Editing a nanobody against glycine cleavage system H protein 1

The target was glycine cleavage system H protein 1 from Pseudomonas aeruginosa: MSKLRFTTDHEWLRQDDDGLLTVGITAYAQDALGDVVFVQLPELGEHAAGSEVAVLESVKAASNILMPLDGEVVAINDALPDAPELVNQDPLGEAWFFRFRPADAGAWEKLLDQAAYDRLLNANADA

The starting binder was this nanobody, numbered sequentially along its chain: QVQLQESGGGLVQAGGSLRLSCAASGGTISKYDMGWFRQAPGKEREFVAASTPLEDLTYYADSVRGRFTISRDNAKNTVYLEMNSLKPEDTAVYYCAARGLLGFGLGTAGSYDFWGQGTQVTVSS

Backbone model:
């Protein structure tokens, strides 16, 4: 069974059965970014929280995506560089970015669950 | 609107330490992602560190990890950057920045809406 949590930088993390976390950006994030034309994914191996692990470029902007938690990247989505528009079309599905093994499983529990993320979006839209 | 004022910059010798402060007014820092960026002459403004209000998660650029620490004091409405083991390469104007929680691109300067005026840090050899 999968569990889903979020960062305040609008990344989703899905907990897979093997203890790995799969990472992508939310529907809100891809909409804010606009039409994605370039994706660069991380190298495999250790990355600390805050390391640049992806670059997304849209017709509007470029964004550096930071590693959400300390861990070891073990897989990347090789399809994304060849089809960056998947980020807009299926951000929570086919456009996963990478999978990693978190260094501290307790850090994942500090992320937003779905209800908290929805409240973050709704409360801050009024601001 | 939140307004930000940096202080604590100055001249320091390599290997030394410095603590920057970012005092906020017109809003509470507990409602913002807070970041530090720096800009050396002739270079683009680059990400240094960020703090989210969620569980005090902190993020660091690789070039400063292990040497710099971002922290918050909500009672003083202030964000800090403790800089240790300073190198000449750390010489830059350091900027404090804030963004609402709907911003995207935590390490991207363009995602931040509110900026301080900057404080100069110069690291001599």

All structures and binding outcomes here were predicted from computer models of the two proteins together, and none was measured.

With p.Tyr59Asp, the binder was predicted to form its complex far less readily than the starting parent sequence. In the binder's CDR2 loop, Tyr59 had rested against target Ala49, Gly50 and Pro68 and hydrogen-bonded to the Pro68 backbone. The candidate could not be placed reliably, perhaps because a short, charged aspartate can neither cover that surface nor donate that bond.

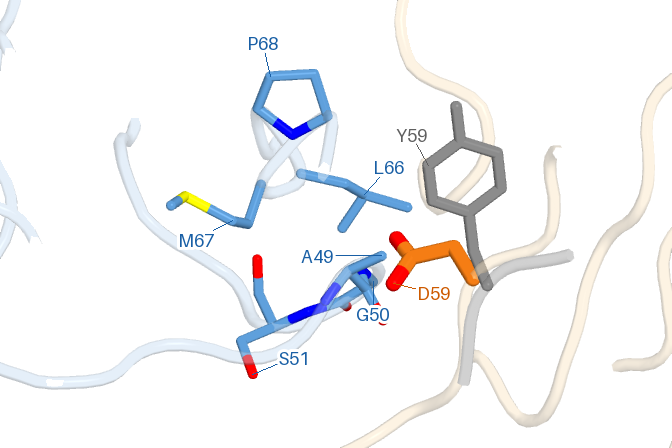
The p.Tyr59Asp candidate overlaid on the parent pose, with the old side chain gray, the new one orange, and target residues including Ala49, Gly50 and Pro68 blue. Each close-up shows one of several predicted models, with close polar atoms joined by dashes; the text goes by what most predictions agree on, which may be fewer bonds.

Given p.Gly107Arg, the candidate was expected to bind far more weakly than the parent sequence. Gly107, in the binder's CDR3 loop, had only grazed target Asn64 and Leu66, yet no convincing complex emerged with arginine. The loop may have needed glycine's small size or backbone freedom.

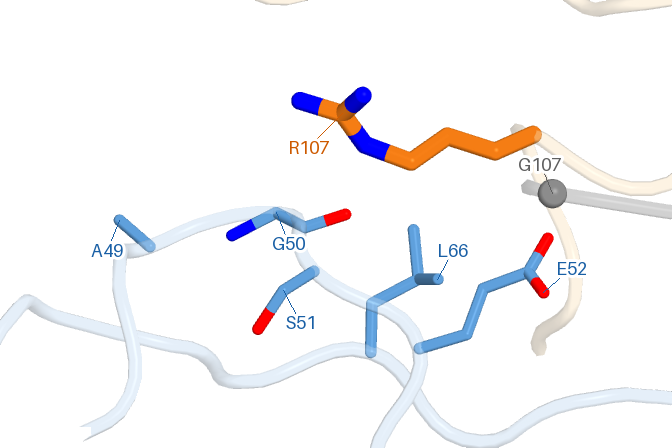
The p.Gly107Arg edit, with target Ala49, Ser51, Glu52 and Leu66.

By the model's reckoning, p.Leu54Ser made a much weaker binder than the parent sequence. Leu54 in CDR2 had lain against target Thr8 and Leu112. Small, polar serine offers little nonpolar surface to replace it, a plausible cost, although this candidate's own contacts were uncertain.

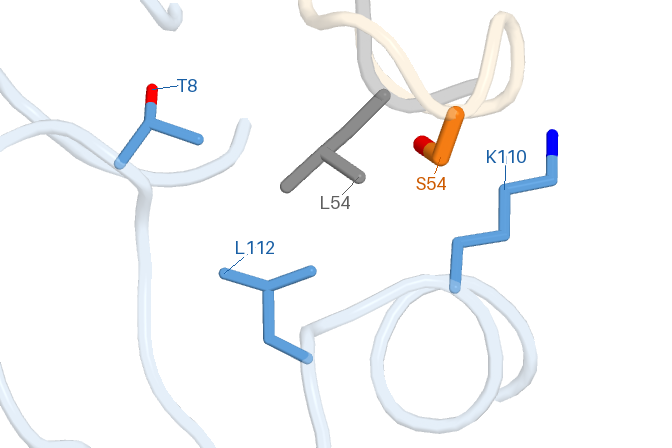
The p.Leu54Ser edit, with target Thr8, Lys110 and Leu112.

Our model estimated that p.Gly105Arg sharply diminished binding. The backbone of Gly105 in CDR3 had hydrogen-bonded to target Asp9, and the edited binder found no dependable position. With the main chain so close to the target, there was probably no room for arginine, however attractive its charge looked beside an aspartate.

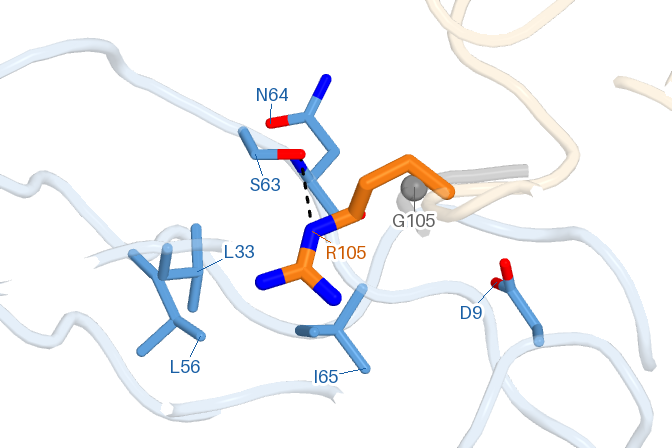
The p.Gly105Arg edit, with target Asp9, Leu33, Ser63 and Ile65.

Next to the parent sequence, the p.Tyr59Asn candidate was predicted to bind far worse. Its placement was unresolved. Asparagine is neutral and can donate a hydrogen bond, but it likely lacked the reach and broad face that tyrosine had presented to target Ala49, Gly50 and Pro68.

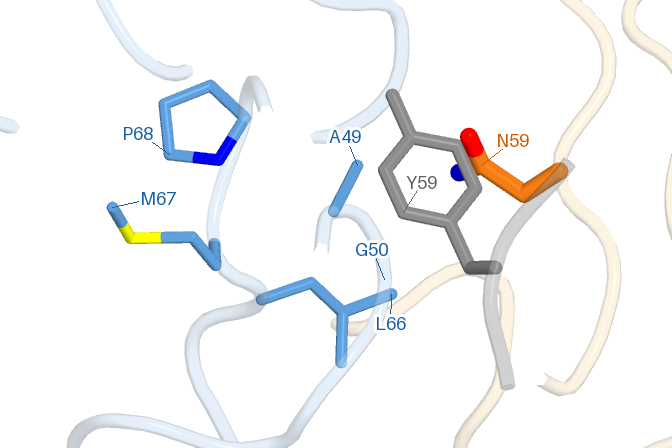
The p.Tyr59Asn edit, with target Ala49, Gly50 and Pro68.

With p.Tyr59Leu, the complex was expected to form much less readily. Leucine offered nonpolar bulk, but no flat ring and no hydroxyl for the backbone of target Pro68. No trustworthy arrangement resulted, suggesting that hydrophobicity alone was not enough here.

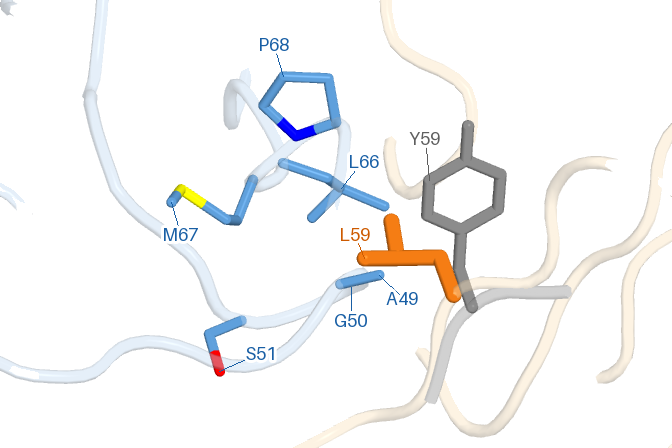
The p.Tyr59Leu candidate overlaid on the parent pose, with target Ala49, Gly50 and Pro68.

Given p.Leu102Val, the candidate was expected to fall short of the parent sequence in binding. Leu102 in CDR3 had nestled among target Tyr28, Leu121, Asn124 and Ala125. Valine kept the backbone hydrogen bond to Tyr28 and added one to target His10, but lost touch with Ala125. The shorter side chain seemed to fill this helical patch less well.

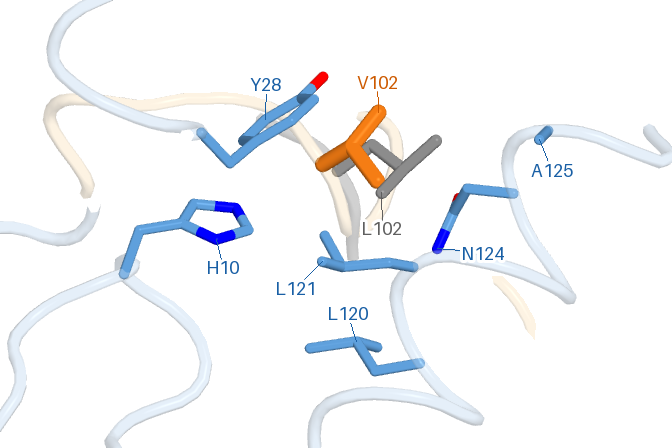
The p.Leu102Val edit, with target Tyr28, Leu121, Asn124 and Ala125.

By the model's reckoning, the p.Arg99Thr candidate was a far weaker binder than the parent sequence. Arg99 in CDR3 had formed a salt bridge with target Asp9 and a hydrogen bond to the backbone of target Thr8. Threonine has neither the charge nor the length, which may explain why no clear binding mode appeared.

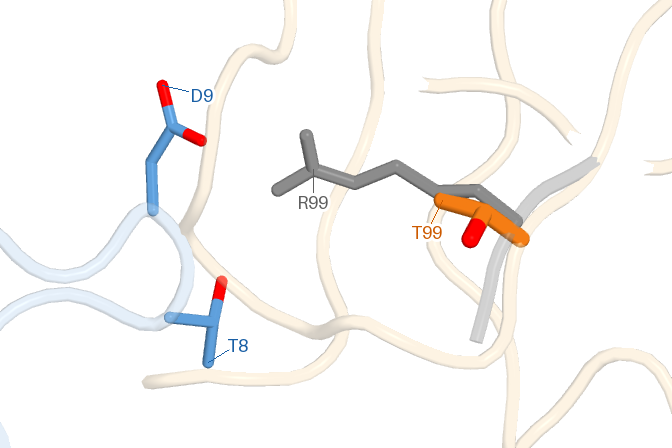
The p.Arg99Thr candidate overlaid on the parent pose, with target Thr8 and Asp9.

Our model estimated that p.Leu106Phe diminished binding. Like leucine, phenylalanine at this CDR3 position touched target Asp9 and Leu66 and bonded to Asp9 through its backbone. Hydrogen bonds even appeared from binder Thr52 to target Thr8 and from the binder's Leu102 backbone to target His10. The contacts did not explain the loss, and the starting design remained the parent sequence.

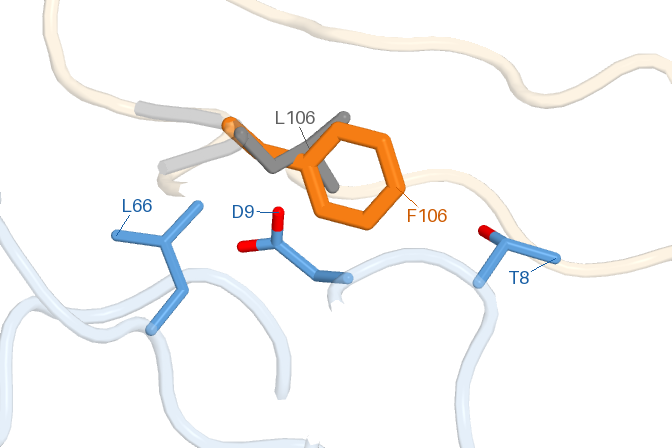
The p.Leu106Phe edit, with target Thr8, Asp9 and Leu66.

Next to the parent sequence, the p.Thr108Asp candidate was predicted to bind better. Thr108 in CDR3 had hydrogen-bonded only to the backbone of Asn64, on a target strand. Aspartate bonded to both the backbone and the side chain of Asn64 and settled against it. A carboxylate can accept hydrogen bonds through both oxygens, which probably suited this site. The edit was carried forward.

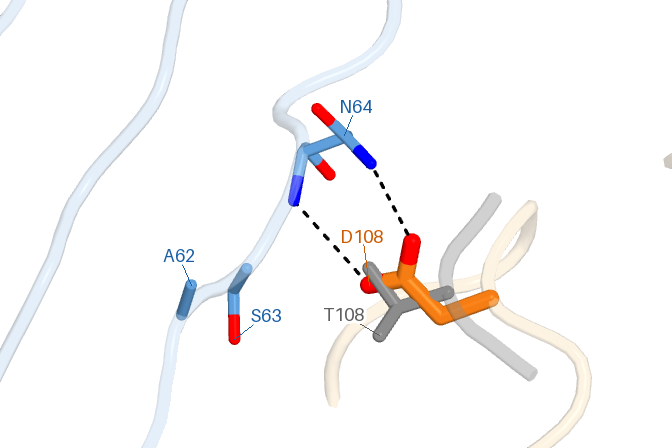
The p.Thr108Asp edit, with target Ala62, Ser63 and Asn64.

With p.Leu101Thr, the complex was predicted to form more readily. Leu101 in CDR3 had touched target Leu120 and Asn124, with its backbone bonded to target His10. Threonine kept the His10 and Leu120 contacts and added a hydrogen bond to the Leu120 backbone. That bond may have outweighed losing both Asn124 and a contact between binder Thr52 and target Thr8. This edit joined Asp108 in the parent sequence.

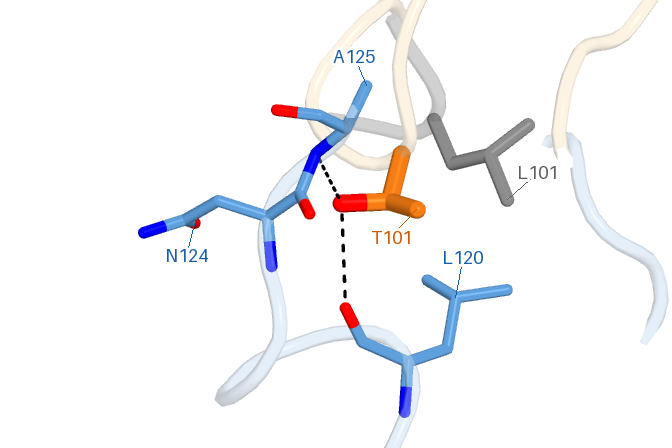
The p.Leu101Thr edit, with target Leu120, Asn124 and Ala125.

Given p.Tyr59Phe, the candidate was expected to fall far short of the parent sequence in binding. Phenylalanine retained the ring that had covered target Ala49, Gly50 and Pro68, yet the model could not settle on a complex. Only the hydroxyl was missing, which pointed to the importance of its hydrogen bond to the Pro68 backbone.

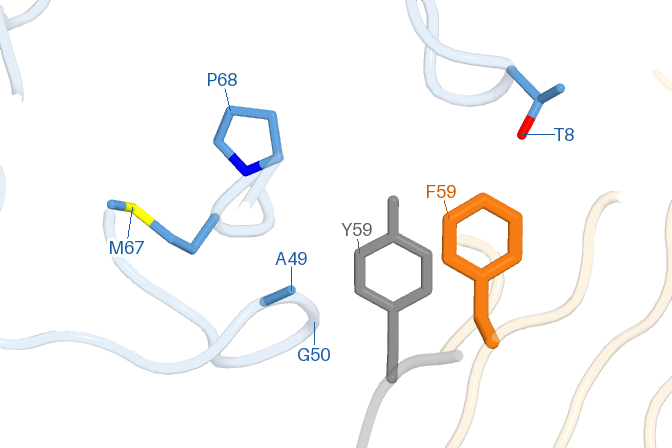
The p.Tyr59Phe edit, with target Ala49, Gly50, Met67 and Pro68.

By the model's reckoning, p.Leu57Ala/p.Gly105Ile/p.Asp108Asn made a much weaker binder than the parent sequence. Leu57 in CDR2 had leaned on target Lys110, while binder Gly105 and Asp108 had hydrogen-bonded to target Asp9 and Asn64, respectively. The new contacts could not be read reliably. Crowding at position 105 would fit the earlier arginine result, but any of these edits could have contributed.

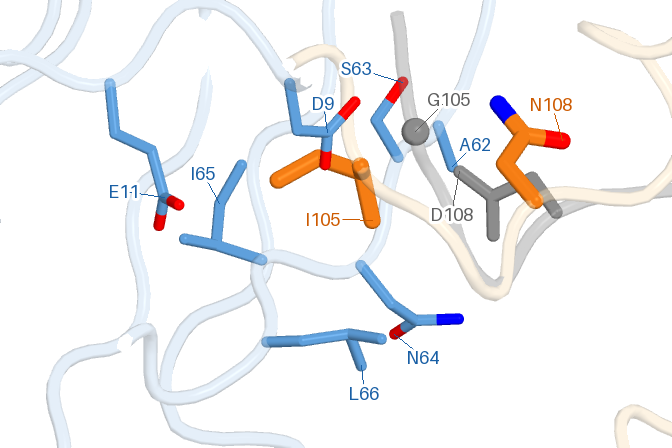
The p.Gly105Ile/p.Asp108Asn edits overlaid on the parent pose, with target Asp9, Asn64 and Ile65.

Our model estimated that p.Gly100Leu/p.Thr101Asn/p.Phe104Arg, all in CDR3, greatly diminished binding. Gly100 had made no lasting contact, and Thr101 had engaged target His10 and Leu120. Phe104 had sat in a largely nonpolar target pocket that included Ile25, Ala29, Leu33 and Ile65. Putting a charge there was a likely cost, but with no credible complex and several edits at once, the cause stayed open.

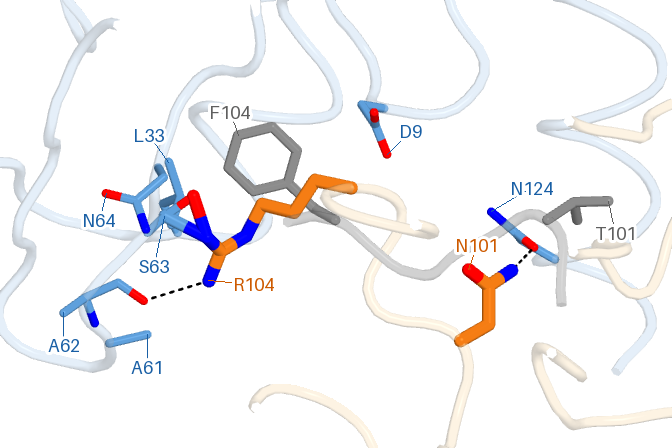
The p.Thr101Asn/p.Phe104Arg edits, with target Asp9, Leu33, Ser63 and Asn124.

Next to the parent sequence, the p.Tyr32Leu/p.Asp56Gly/p.Tyr59Phe candidate was predicted to bind far worse. Tyr32 in CDR1 had hydrogen-bonded to the backbone of target Asp126, and Asp56 in CDR2 had touched target Lys110. The candidate's position was uncertain. Removing the Tyr59 hydroxyl had already been very costly alone, so little could be learned about the other edits.

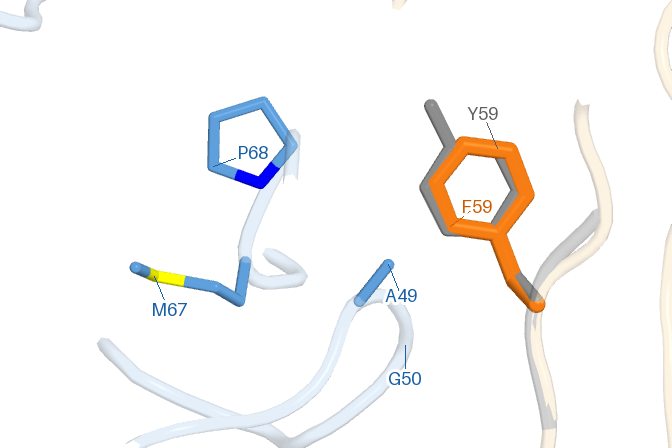
The p.Tyr59Phe edit in this candidate overlaid on the parent pose, with target Ala49, Gly50 and Pro68.

With p.Thr52Pro/p.Glu55Ile/p.Thr101Leu, the complex was predicted to form more readily. In CDR2, Thr52 had only brushed target Thr8, and Glu55 had scarcely reached target Lys110. Now Pro52 rested on Thr8, and Ile55 lay across target Thr7, Thr8 and Leu112. Restoring binder Leu101 gave up the hydrogen bond to target Leu120 but kept contact with it, along with the backbone bond to target His10.

Elsewhere, binder Leu57 picked up target Leu69 and binder Phe104 reached target Leu56, while binder Leu54 lost its contact with Thr8. A closer nonpolar fit around CDR2 was a reasonable explanation, though no edit could take individual credit, and the result did not show that leucine beat threonine at 101. All three edits entered the parent sequence.

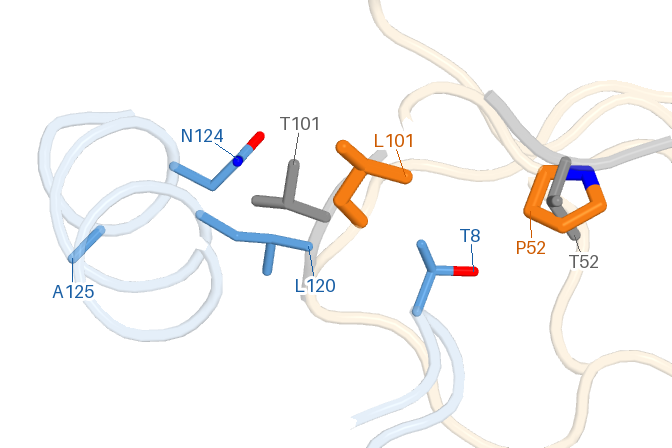
The p.Thr52Pro/p.Thr101Leu edits, with target Thr8, Leu120, Asn124 and Ala125.

Given p.Tyr59Gln/p.Leu101Ile/p.Asp108Val, the candidate was expected to bind far more weakly than the parent sequence. It lacked the tyrosine that had bonded to target Pro68, had a reshaped side chain where leucine had met target Leu120, and offered nonpolar valine where aspartate had bonded to target Asn64. No reliable complex emerged. Earlier results made position 59 the leading suspect without clearing the others.

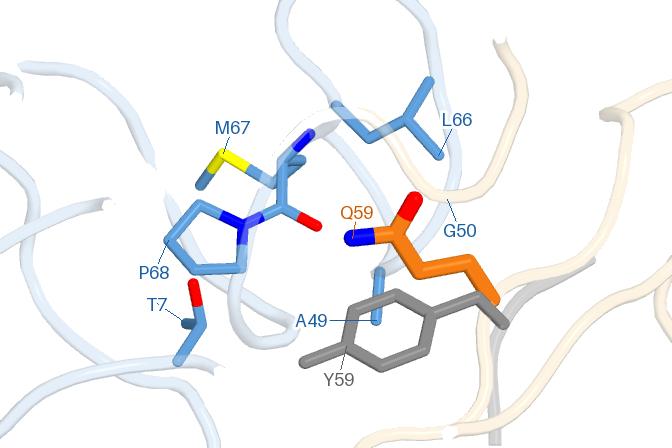
The p.Tyr59Gln edit overlaid on the parent pose, with target Ala49, Gly50 and Pro68.

By the model's reckoning, p.Thr58His/p.Phe104Trp/p.Asp108Thr made a far weaker binder than the parent sequence. In CDR2, His58 lost threonine's faint contact with target Ala49. Binder Trp104 stayed in the pocket and gained a hydrogen bond to the backbone of target Asp9, but no longer touched target Ile25. Binder Thr108 merely skimmed target Ser63 and Asn64, without aspartate's hydrogen bonds. A poorer fit for the larger ring and those lost bonds could both have mattered.

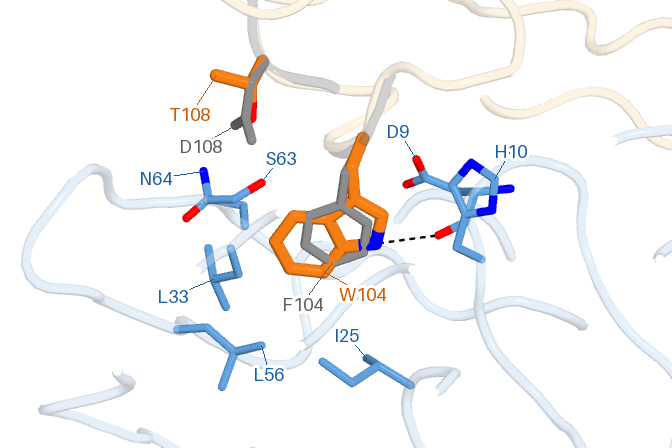
The p.Phe104Trp/p.Asp108Thr edits, with target Asp9, Ile25, Leu33 and Asn64.

The best design overall carried p.Thr52Pro/p.Glu55Ile/p.Thr108Asp, with position 101 back at its original leucine. It was predicted to bind far better than the starting nanobody, and its interface was modeled with confidence.

Its sequence was: QVQLQESGGGLVQAGGSLRLSCAASGGTISKYDMGWFRQAPGKEREFVAASPPLIDLTYYADSVRGRFTISRDNAKNTVYLEMNSLKPEDTAVYYCAARGLLGFGLGDAGSYDFWGQGTQVTVSS

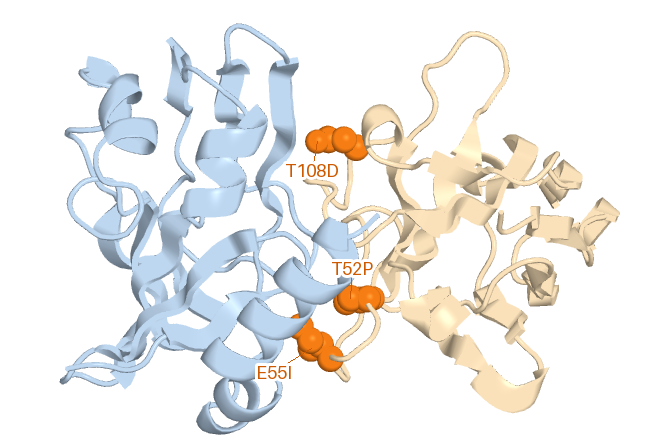
The whole final complex, with the target pale blue, the binder pale orange, and side chains that differ from the start as orange spheres.

For this target, the predictions favored a CDR3 that combined close backbone contact with well-fitted nonpolar side chains. Its main chain hydrogen-bonded to target Asp9, His10 and Tyr28, while binder Phe104 filled the pocket around target Ile25, Leu33 and Ile65. Leucine was preferred to valine at binder position 102 and to phenylalanine at 106. At the polar ends of this stretch, the model favored a long, positive Arg99 for target Asp9 and a hydrogen-bond-accepting Asp108 for target Asn64. Position 101 accommodated leucine or threonine, with threonine ahead in the only direct comparison.

In CDR2, the predictions favored tyrosine at 59, with both ring and hydroxyl engaging target Pro68. They also favored nonpolar side chains around target Thr8 and Leu112: binder Leu54 over serine, and Pro52 and Ile55 as part of a combined edit. They argued against replacing binder Tyr59 or Arg99, against bulky side chains at Gly105 or Gly107 and, less certainly because those edits were never isolated, against a charge or a larger ring in place of Phe104.